# Minibinder design against prophage pi2 protein 02

This site on prophage pi2 protein 02 poses a mixed chemical problem: exposed leucines and phenylalanines lie beside lysines and loops with polar backbone groups. The starting minibinder met this surface with the second of its two helices. All structures and binding effects described here came from computation rather than measurement.

Target sequence: MDKFDKMSQKNPDLAPYIEQLKKAGVSDTFGTKKEVKQLPQVMRENEIISFATSGFVDGDTVLIVITNFRLFFLNNGMIFGKKFTEFPLDKITDLTYSQKLLLANVSFSSGFSRVEVKNINKKDVPILVDKIKLSILKNKSVTADINDTSIADELKKFKELLDLGAITQEEFEIQKSKLLK

Starting binder: MSDEELRERVRRLVEEGWPYVMRESRKYLRREGIDLDDEDFDRFMYLFYIALNEELERELKRFQ

Predicted starting complex, target first:
């Protein structure tokens, strides 16, 4: 039984989020298991975890979580208590990363601020960046759908997402079927 | 022994050695009067990993 399974058994309120982490391919969050326990207090209704990993922001170890609604950082320090910072998907621009020997850094702009996240496991950074980009693109499609009544325009947007690798062919066919039914 | 075979043996040794490093680290902390619960120890080992990476990067610069 892995550590996430044990956490689920001890904390029933946490179990749905542990399941989401496992479905996202996250079997461990090295250094931030304390923060994983706080997910029930910060997750919104209908919010789904797309990926999570550990890093540093301003000298604090944080759990980094990308969802269908936002990117957020969660810290539950040994001495100074909890910190929570969030960035709605439409406020994230200019996403870049750099790699070191075993660790990597990610940065992005939010409003007039530059945000830098350090010391992410190097293998997690491409996944994290892809999931952030995917969530941003899906959010733009939902926003355009709300403001746009044309089925043809929606199909074009989904085709663009498919071509960019942001959705799978299977996901595209599902959306196409929904629009044409 | 080929370089490929040697790399795989080294990889396995390092991977199998990490649980040993964790146990020795917890023993060290207990000798110092520090008994971290599992979650705080997880954080300690992450900080250890970061510090180790910084030291390795410093050593690699010596070969430039």
């Amino acid at each position: 039984m892995d550590k996430f399974d044990k956490m689920s058994q001890k904390n029933p309120d946490l179990a749905p989020y542990i399941e989401q982490l496992k479905k996202a391919g996250v079997s461990d969050t090295f250094g931030t298991k304390k923060e994983v326990k706080q997910l029930p207090q910060v997750m919104r209704e209908n919010e789904i975890i797309s990926f999570a990993t550990s890093g540093f922001v301003d000298g604090d170890t944080v759990l980094i979580v990308i969802t269908n609604f936002r990117l957020f950082f969660l810290n539950n320090g040994m001495i100074f208590g909890k910190k929570f910072t969030e960035f709605p998907l439409d406020k994230i621009t200019d996403l870049t990363y750099s790699q070191k020997l075993l660790l990597a850094n990610v940065s992005f702009s939010s409003g007039f601020s530059r945000v830098e996240v350090k010391n992410i496991n190097k293998k997690d950074v491409p996944i994290l960046v892809d999931k952030i980009k995917l969530s941003i693109l899906k959010n733009k499609s939902v926003t355009a759908d709300i403001n746009d009544t044309s089925i043809a325009d929606e199909l074009k947007k989904f085709k663009e997402l498919l071509d960019l690798g942001a959705i799978t062919q299977e996901e595209f066919e599902i959306q196409k079927s929904k629009l044409l039914k | 022994m080929s370089d490929e075979e040697l790399r795989e043996r080294v990889r396995r040794l390092v991977e199998e050695g990490w649980p040993y490093v964790m146990r020795e680290s917890r023993k060290y902390l207990r000798r110092e009067g520090i008994d971290l619960d599992d979650e705080d120890f997880d954080r300690f080992m992450y900080l250890f990993y970061i510090a180790l990476n910084e030291e390795l990067e410093r050593e690699l610069k010596r070969f430039q």

Each variant was made from the parent, meaning the best design up to that point, and compared with it. All substitutions were in the binder.

1. Changing Arg43 to Tyr in helix 2 gave a poorer predicted binder. Arginine had formed a salt bridge with target Glu35, hydrogen-bonded to the Gly31 backbone and rested against Thr61 and Met78. Tyrosine cannot supply that positive charge, a plausible cause, but the variant could not be placed reliably on the target.

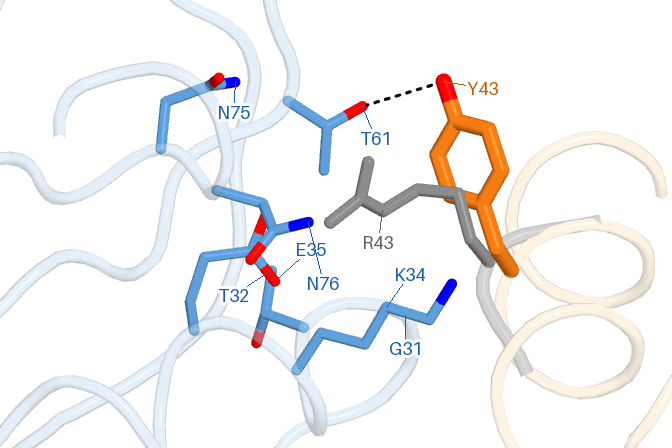
Arg43 to Tyr near target Gly31, Glu35 and Thr61, with the old side chain gray, the new one orange and target residues blue. In every panel, a dashed line is a polar contact in that particular model; the description keeps to bonds found in a majority of the models.

2. With Leu47 to Phe and Asn53 to Asp, both in helix 2, computed binding went up. Aspartate kept the hydrogen bond to the backbone of target Leu102 and added a salt bridge with Lys100. Phenylalanine only grazed target Phe56, against which leucine had packed. The new charge pair seemed the likelier benefit, though it was not tested alone. Both substitutions were carried forward.

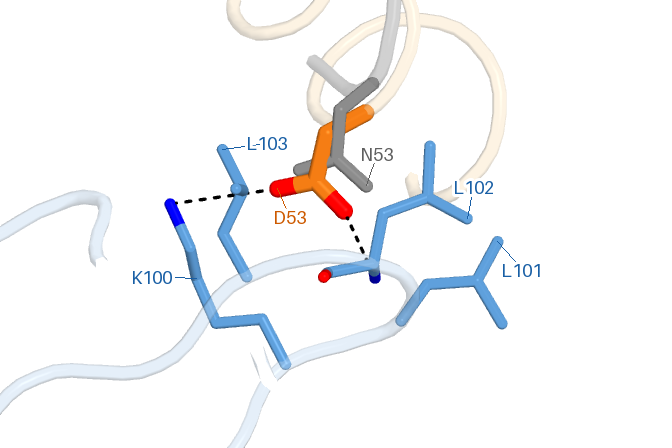
Asn53 to Asp beside target Lys100, Leu101, Leu102 and Leu103.

3. Glu32 to Arg in helix 1 was predicted to boost binding and joined the parent. Neither side chain had a lasting target contact, so direct interactions did not explain the gain. Elsewhere, binder Arg11 settled against target Leu101 and Leu102, and binder Val14 reached the latter.

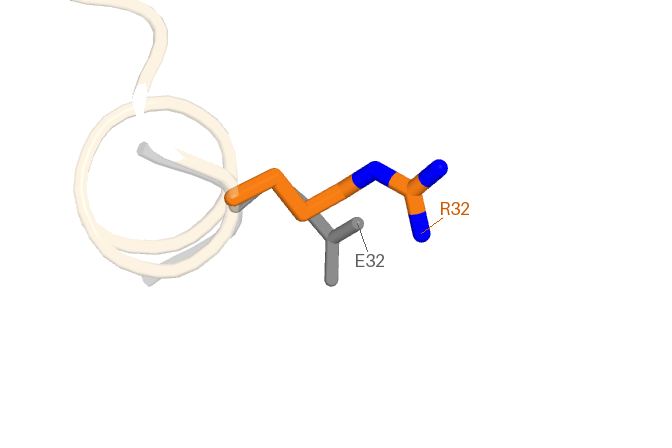
Glu32 to Arg, with the old binder overlaid on the new pose and no target residue near enough to draw.

4. The variant combining Phe47 to Leu and Asp53 to His greatly underperformed in silico and was dropped. Leucine regained its packing against target Phe56. Histidine lay against the target's Leu101 to Leu103 stretch but gave up aspartate's Lys100 salt bridge and backbone hydrogen bonds, probably the costlier change.

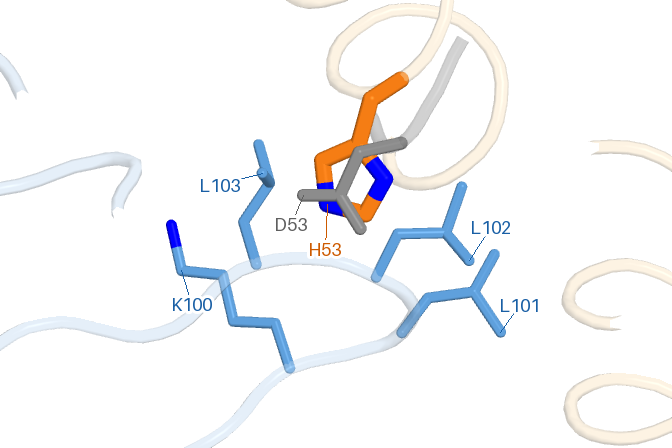
Asp53 to His alongside target Lys100 through Leu103.

5. Arg7 to Val and Glu15 to Arg, in helix 1, sent computed binding sharply down. Valine lost arginine's contact with target Leu101, and position 15 lost its faint contacts with target Asn121 and Lys123. Binder Arg11 and Val14 also left the target's leucines, suggesting that helix 1 had loosened. The parent stayed.

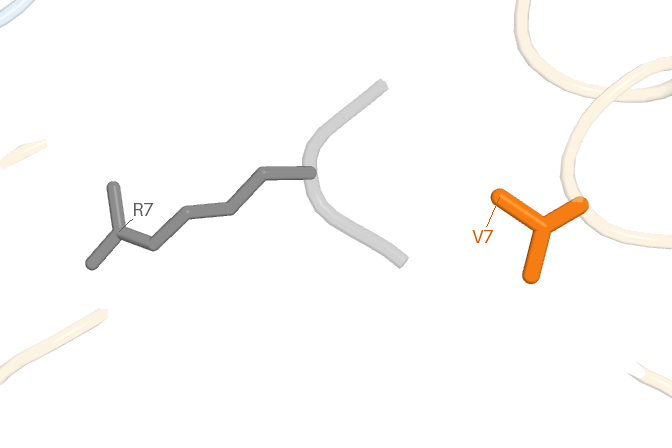
Arg7 to Val, with the old binder superimposed on the new pose and no target residue within drawing range.

6. Glu15 to Asp with Asp42 to Arg made a far poorer predicted binder, whose placement was uncertain. In the parent, Asp42 of helix 2 hydrogen-bonded to the backbone of target Gly31, Thr32 and Lys33 and paired with the Lys33 charge. A long, positive arginine presumably suited this spot badly, although the position 15 substitution may have contributed.

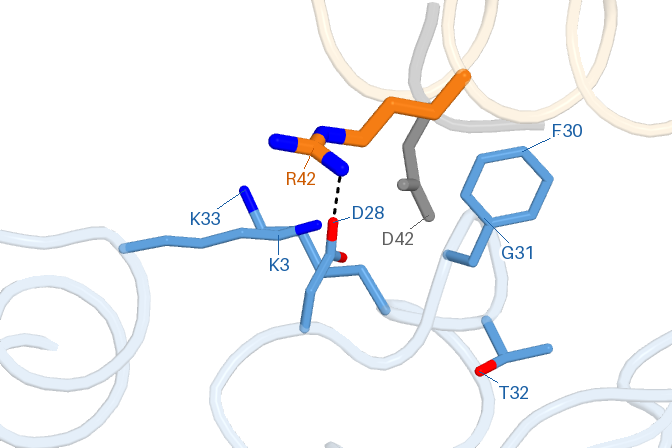
Asp42 to Arg near target Asp28 and Phe30 through Lys33.

7. Tyr46 to Gln and Ile50 to Thr, in the middle of helix 2, were predicted to diminish binding greatly. Glutamine gained a hydrogen bond to target Thr61 but lost tyrosine's contact with Ser54 and its bond to the Asn119 backbone. Threonine still met target Leu103 but no longer Asn119. The smaller, polar pair likely filled this surface less well.

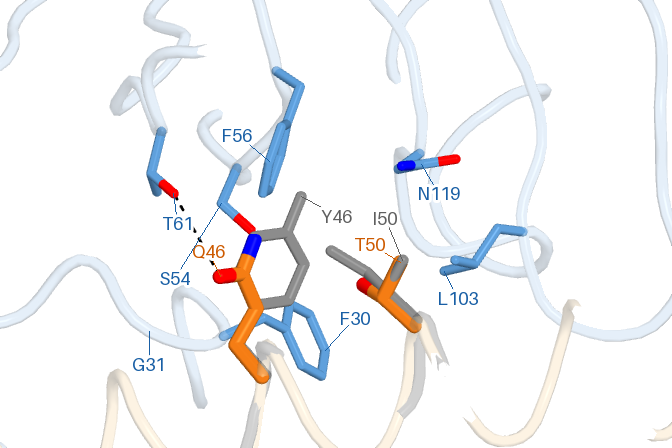
Tyr46 to Gln and Ile50 to Thr among target Phe30, Ser54, Thr61, Leu103 and Asn119.

8. Computed binding went down with Val14 to Met in helix 1 and Glu57 to Val in helix 2. Methionine preserved the contact with target Leu102. Valine stayed against target Leu101, without glutamate's backbone hydrogen bond or Lys100 contact. These differences did not establish which substitution was responsible.

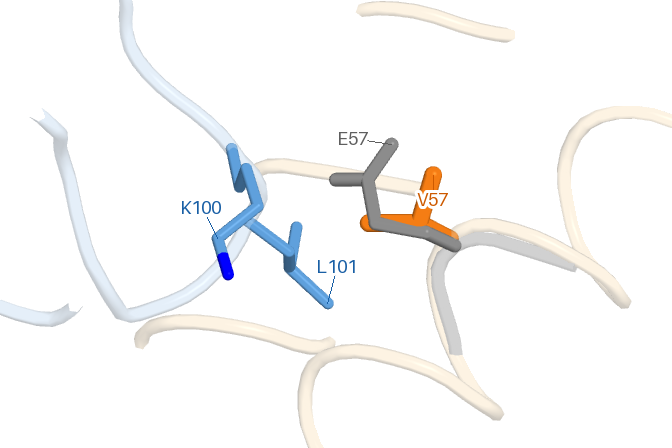
Glu57 to Val next to target Lys100 and Leu101.

9. Arg11 to Asp together with Tyr49 to Met underperformed in silico. Aspartate, in helix 1, lost arginine's contacts with target Leu101, Leu102 and Lys122. Methionine, in helix 2, reached target Phe30 and Leu103 as tyrosine had, but missed Leu102. Reduced coverage of the leucine loop may have caused the decline.

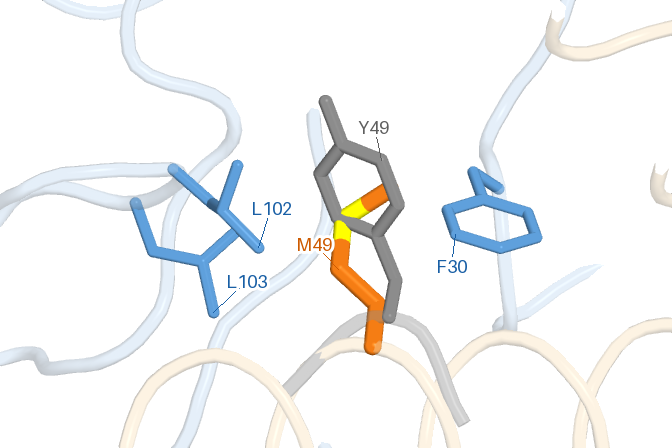
Tyr49 to Met with target Phe30, Leu102 and Leu103.

10. Asp3 to Tyr and Phe47 to Leu produced a better predicted binder, which became the parent. Leucine rested against target Phe56, whereas phenylalanine had merely brushed Thr61. Position 3 in helix 1 had no persistent contact either way, though nearby Arg7 gained a hydrogen bond to the backbone of target Lys100. Neither substitution could be credited alone.

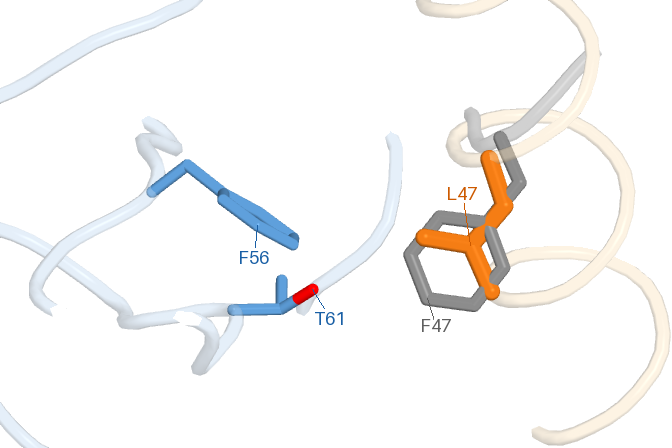
Phe47 to Leu beside target Phe56 and Thr61.

11. Arg11 to Ala with Glu39 to Gly left computed binding essentially unchanged, and the parent was retained. Alanine still touched target Leu101. Glycine, early in helix 2, lost glutamate's salt bridge with target Lys37 and most of its packing. That bridge appeared dispensable, unless the two effects offset each other.

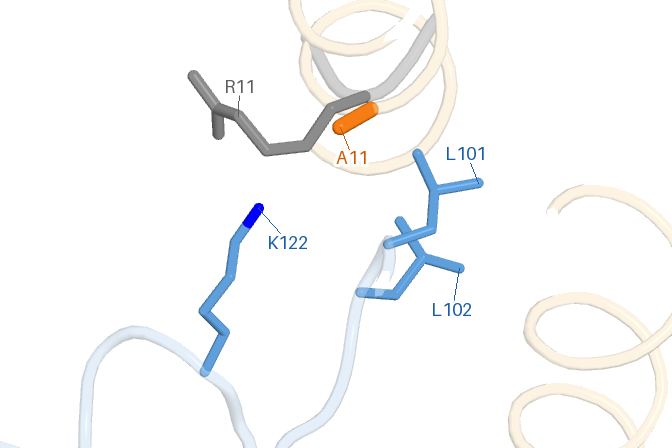
Arg11 to Ala near target Leu101, Leu102 and Lys122.

12. Pairing Tyr49 to Ala with Asp53 to Glu was predicted to diminish binding. Alanine scarcely reached the hydrophobic patch that tyrosine had covered. Glutamate hydrogen-bonded to the backbone of target Leu101 through Leu103, but despite its charge made no salt bridge with Lys100. Either loss could have mattered.

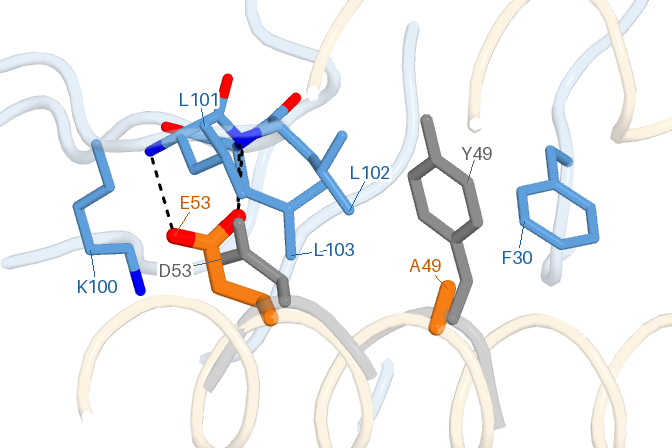
Tyr49 to Ala and Asp53 to Glu with target Phe30 and Lys100 through Leu103.

13. On its own, Tyr49 to Gly gave a poorer predicted binder. The ring had spanned target Phe30, Leu102 and Leu103, whereas glycine made only glancing contact with the two leucines. Lost hydrophobic packing was the likely cause, perhaps compounded by glycine's low helix propensity.

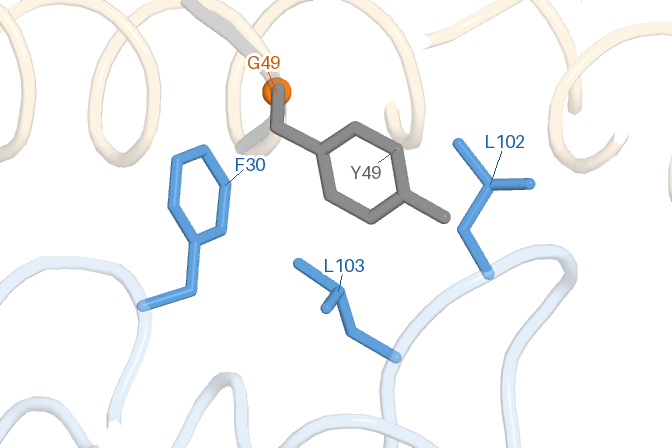
Tyr49 to Gly opposite target Phe30, Leu102 and Leu103.

14. Met22 to Gln in helix 1 roughly matched the parent in silico and was not kept. Methionine had leaned on target Phe30, which glutamine only skimmed, so this contact seemed to contribute little.

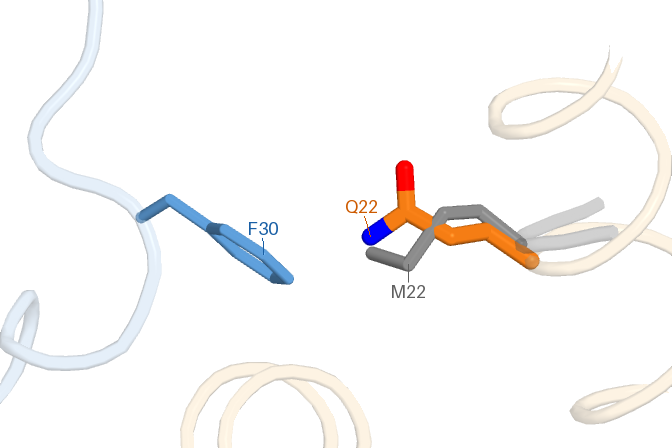
Met22 to Gln beside target Phe30.

15. Computed binding held about level with Met22 to Glu and Asp40 to Arg, and neither was adopted. Glutamate hardly reached target Phe30, while arginine, early in helix 2, abandoned aspartate's salt bridge with target Lys34. Binder Asp42 also lost its bridge to target Lys33, suggesting that neither charge pair was essential.

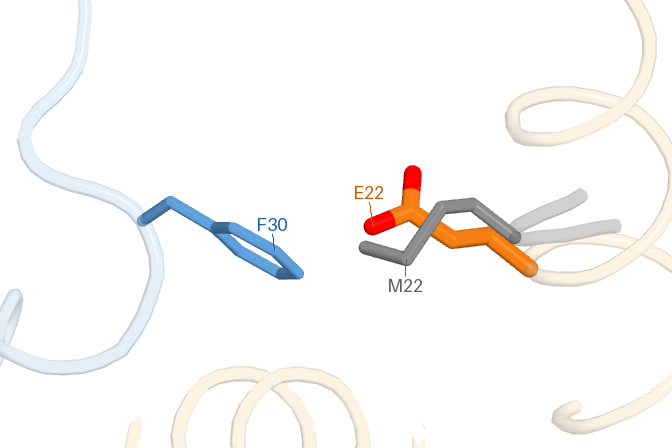
Met22 to Glu beside target Phe30.

16. The combination of Ile50 to Tyr and Glu57 to Asp underperformed in silico. Tyrosine kept isoleucine's contacts with target Leu103 and Asn119 but lost Phe56. Aspartate preserved the hydrogen bond to the backbone of target Leu101 and also touched Lys100. A poor fit of the bulky ring was therefore plausible, though not isolated.

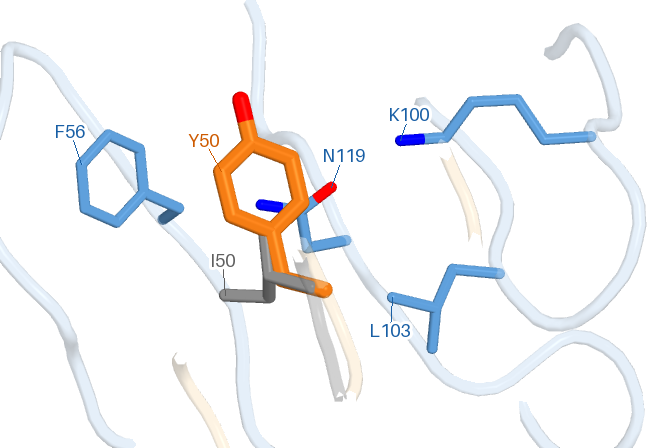
Ile50 to Tyr amid target Phe56, Lys100, Leu103 and Asn119.

17. Computed binding went steeply down with Asp42 to Leu and Leu56 to Tyr. Late in helix 2, tyrosine met target Leu101 as leucine had. The nonpolar Leu42, however, lost the hydrogen bonds to the backbone of target Gly31 through Lys33, along with the salt bridge. Binder Glu39 took up some of those bonds, apparently without compensating.

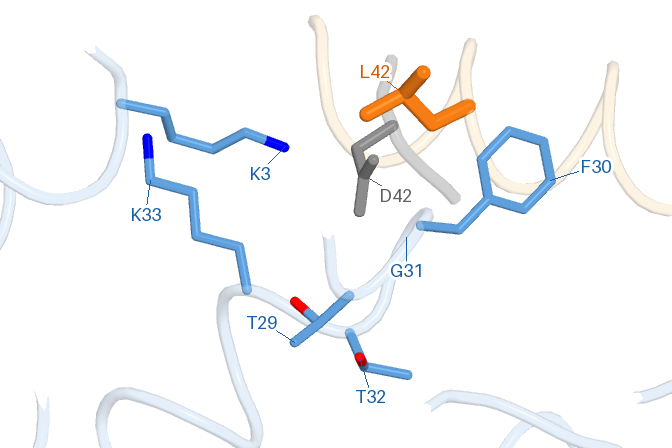
Asp42 to Leu near target Thr29 through Lys33.

18. Gly17 to Asn with Glu57 to Leu outperformed the parent in silico, and both were kept. Leucine traded glutamate's hydrogen bond to the backbone of target Leu101 for packing against Lys100. Position 17 had no stable target contact before or after, although replacing glycine may have steadied helix 1. Their separate contributions remained unknown.

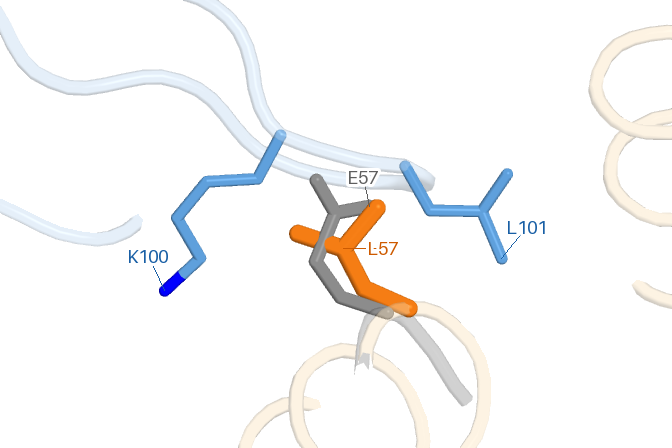
Glu57 to Leu next to target Lys100 and Leu101.

Variant 18 was the best design overall and a far better predicted binder than the start, with a confidently modelled interface. It carried Asp3 to Tyr, Gly17 to Asn, Glu32 to Arg, Asn53 to Asp and Glu57 to Leu.

Final binder: MSYEELRERVRRLVEENWPYVMRESRKYLRRRGIDLDDEDFDRFMYLFYIALDEELLRELKRFQ

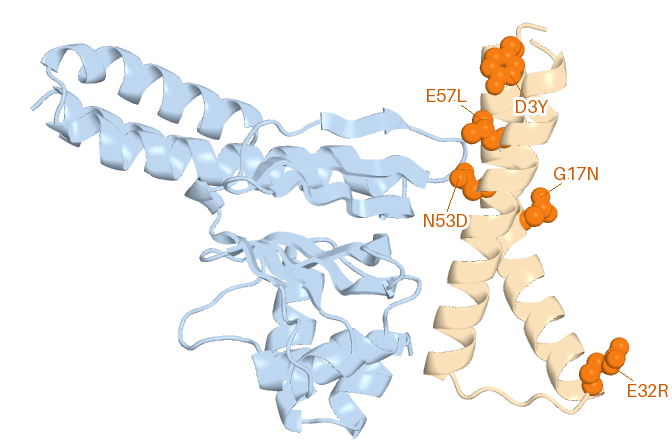
The whole final complex, with the target pale blue, the binder pale orange and side chains that differ from the start as orange spheres.

The predictions favored a helix 2 with polar anchors on either side of a hydrophobic center. At one end, binder Asp42 bonded to the backbone of target Gly31 through Lys33, and binder Arg43 paired with target Glu35. At the other, binder Asp53 engaged target Lys100 and the adjoining backbone. Between them, the preferred side chains were aromatic at 46 and 49, against target Phe30, and aliphatic at 47 and 50, against target Phe56. Helix 1 appeared to help by covering the target's leucine loop, and its Arg32 was favored without any steady contact.

Binder positions 22, 39 and 40 seemed tolerant. Although much of the evidence came from paired substitutions, the predictions argued against replacing either anchoring aspartate or Arg43, shrinking the central tyrosines, putting a polar or bulky residue at 50, or drawing helix 1 away from target Leu101 and Leu102.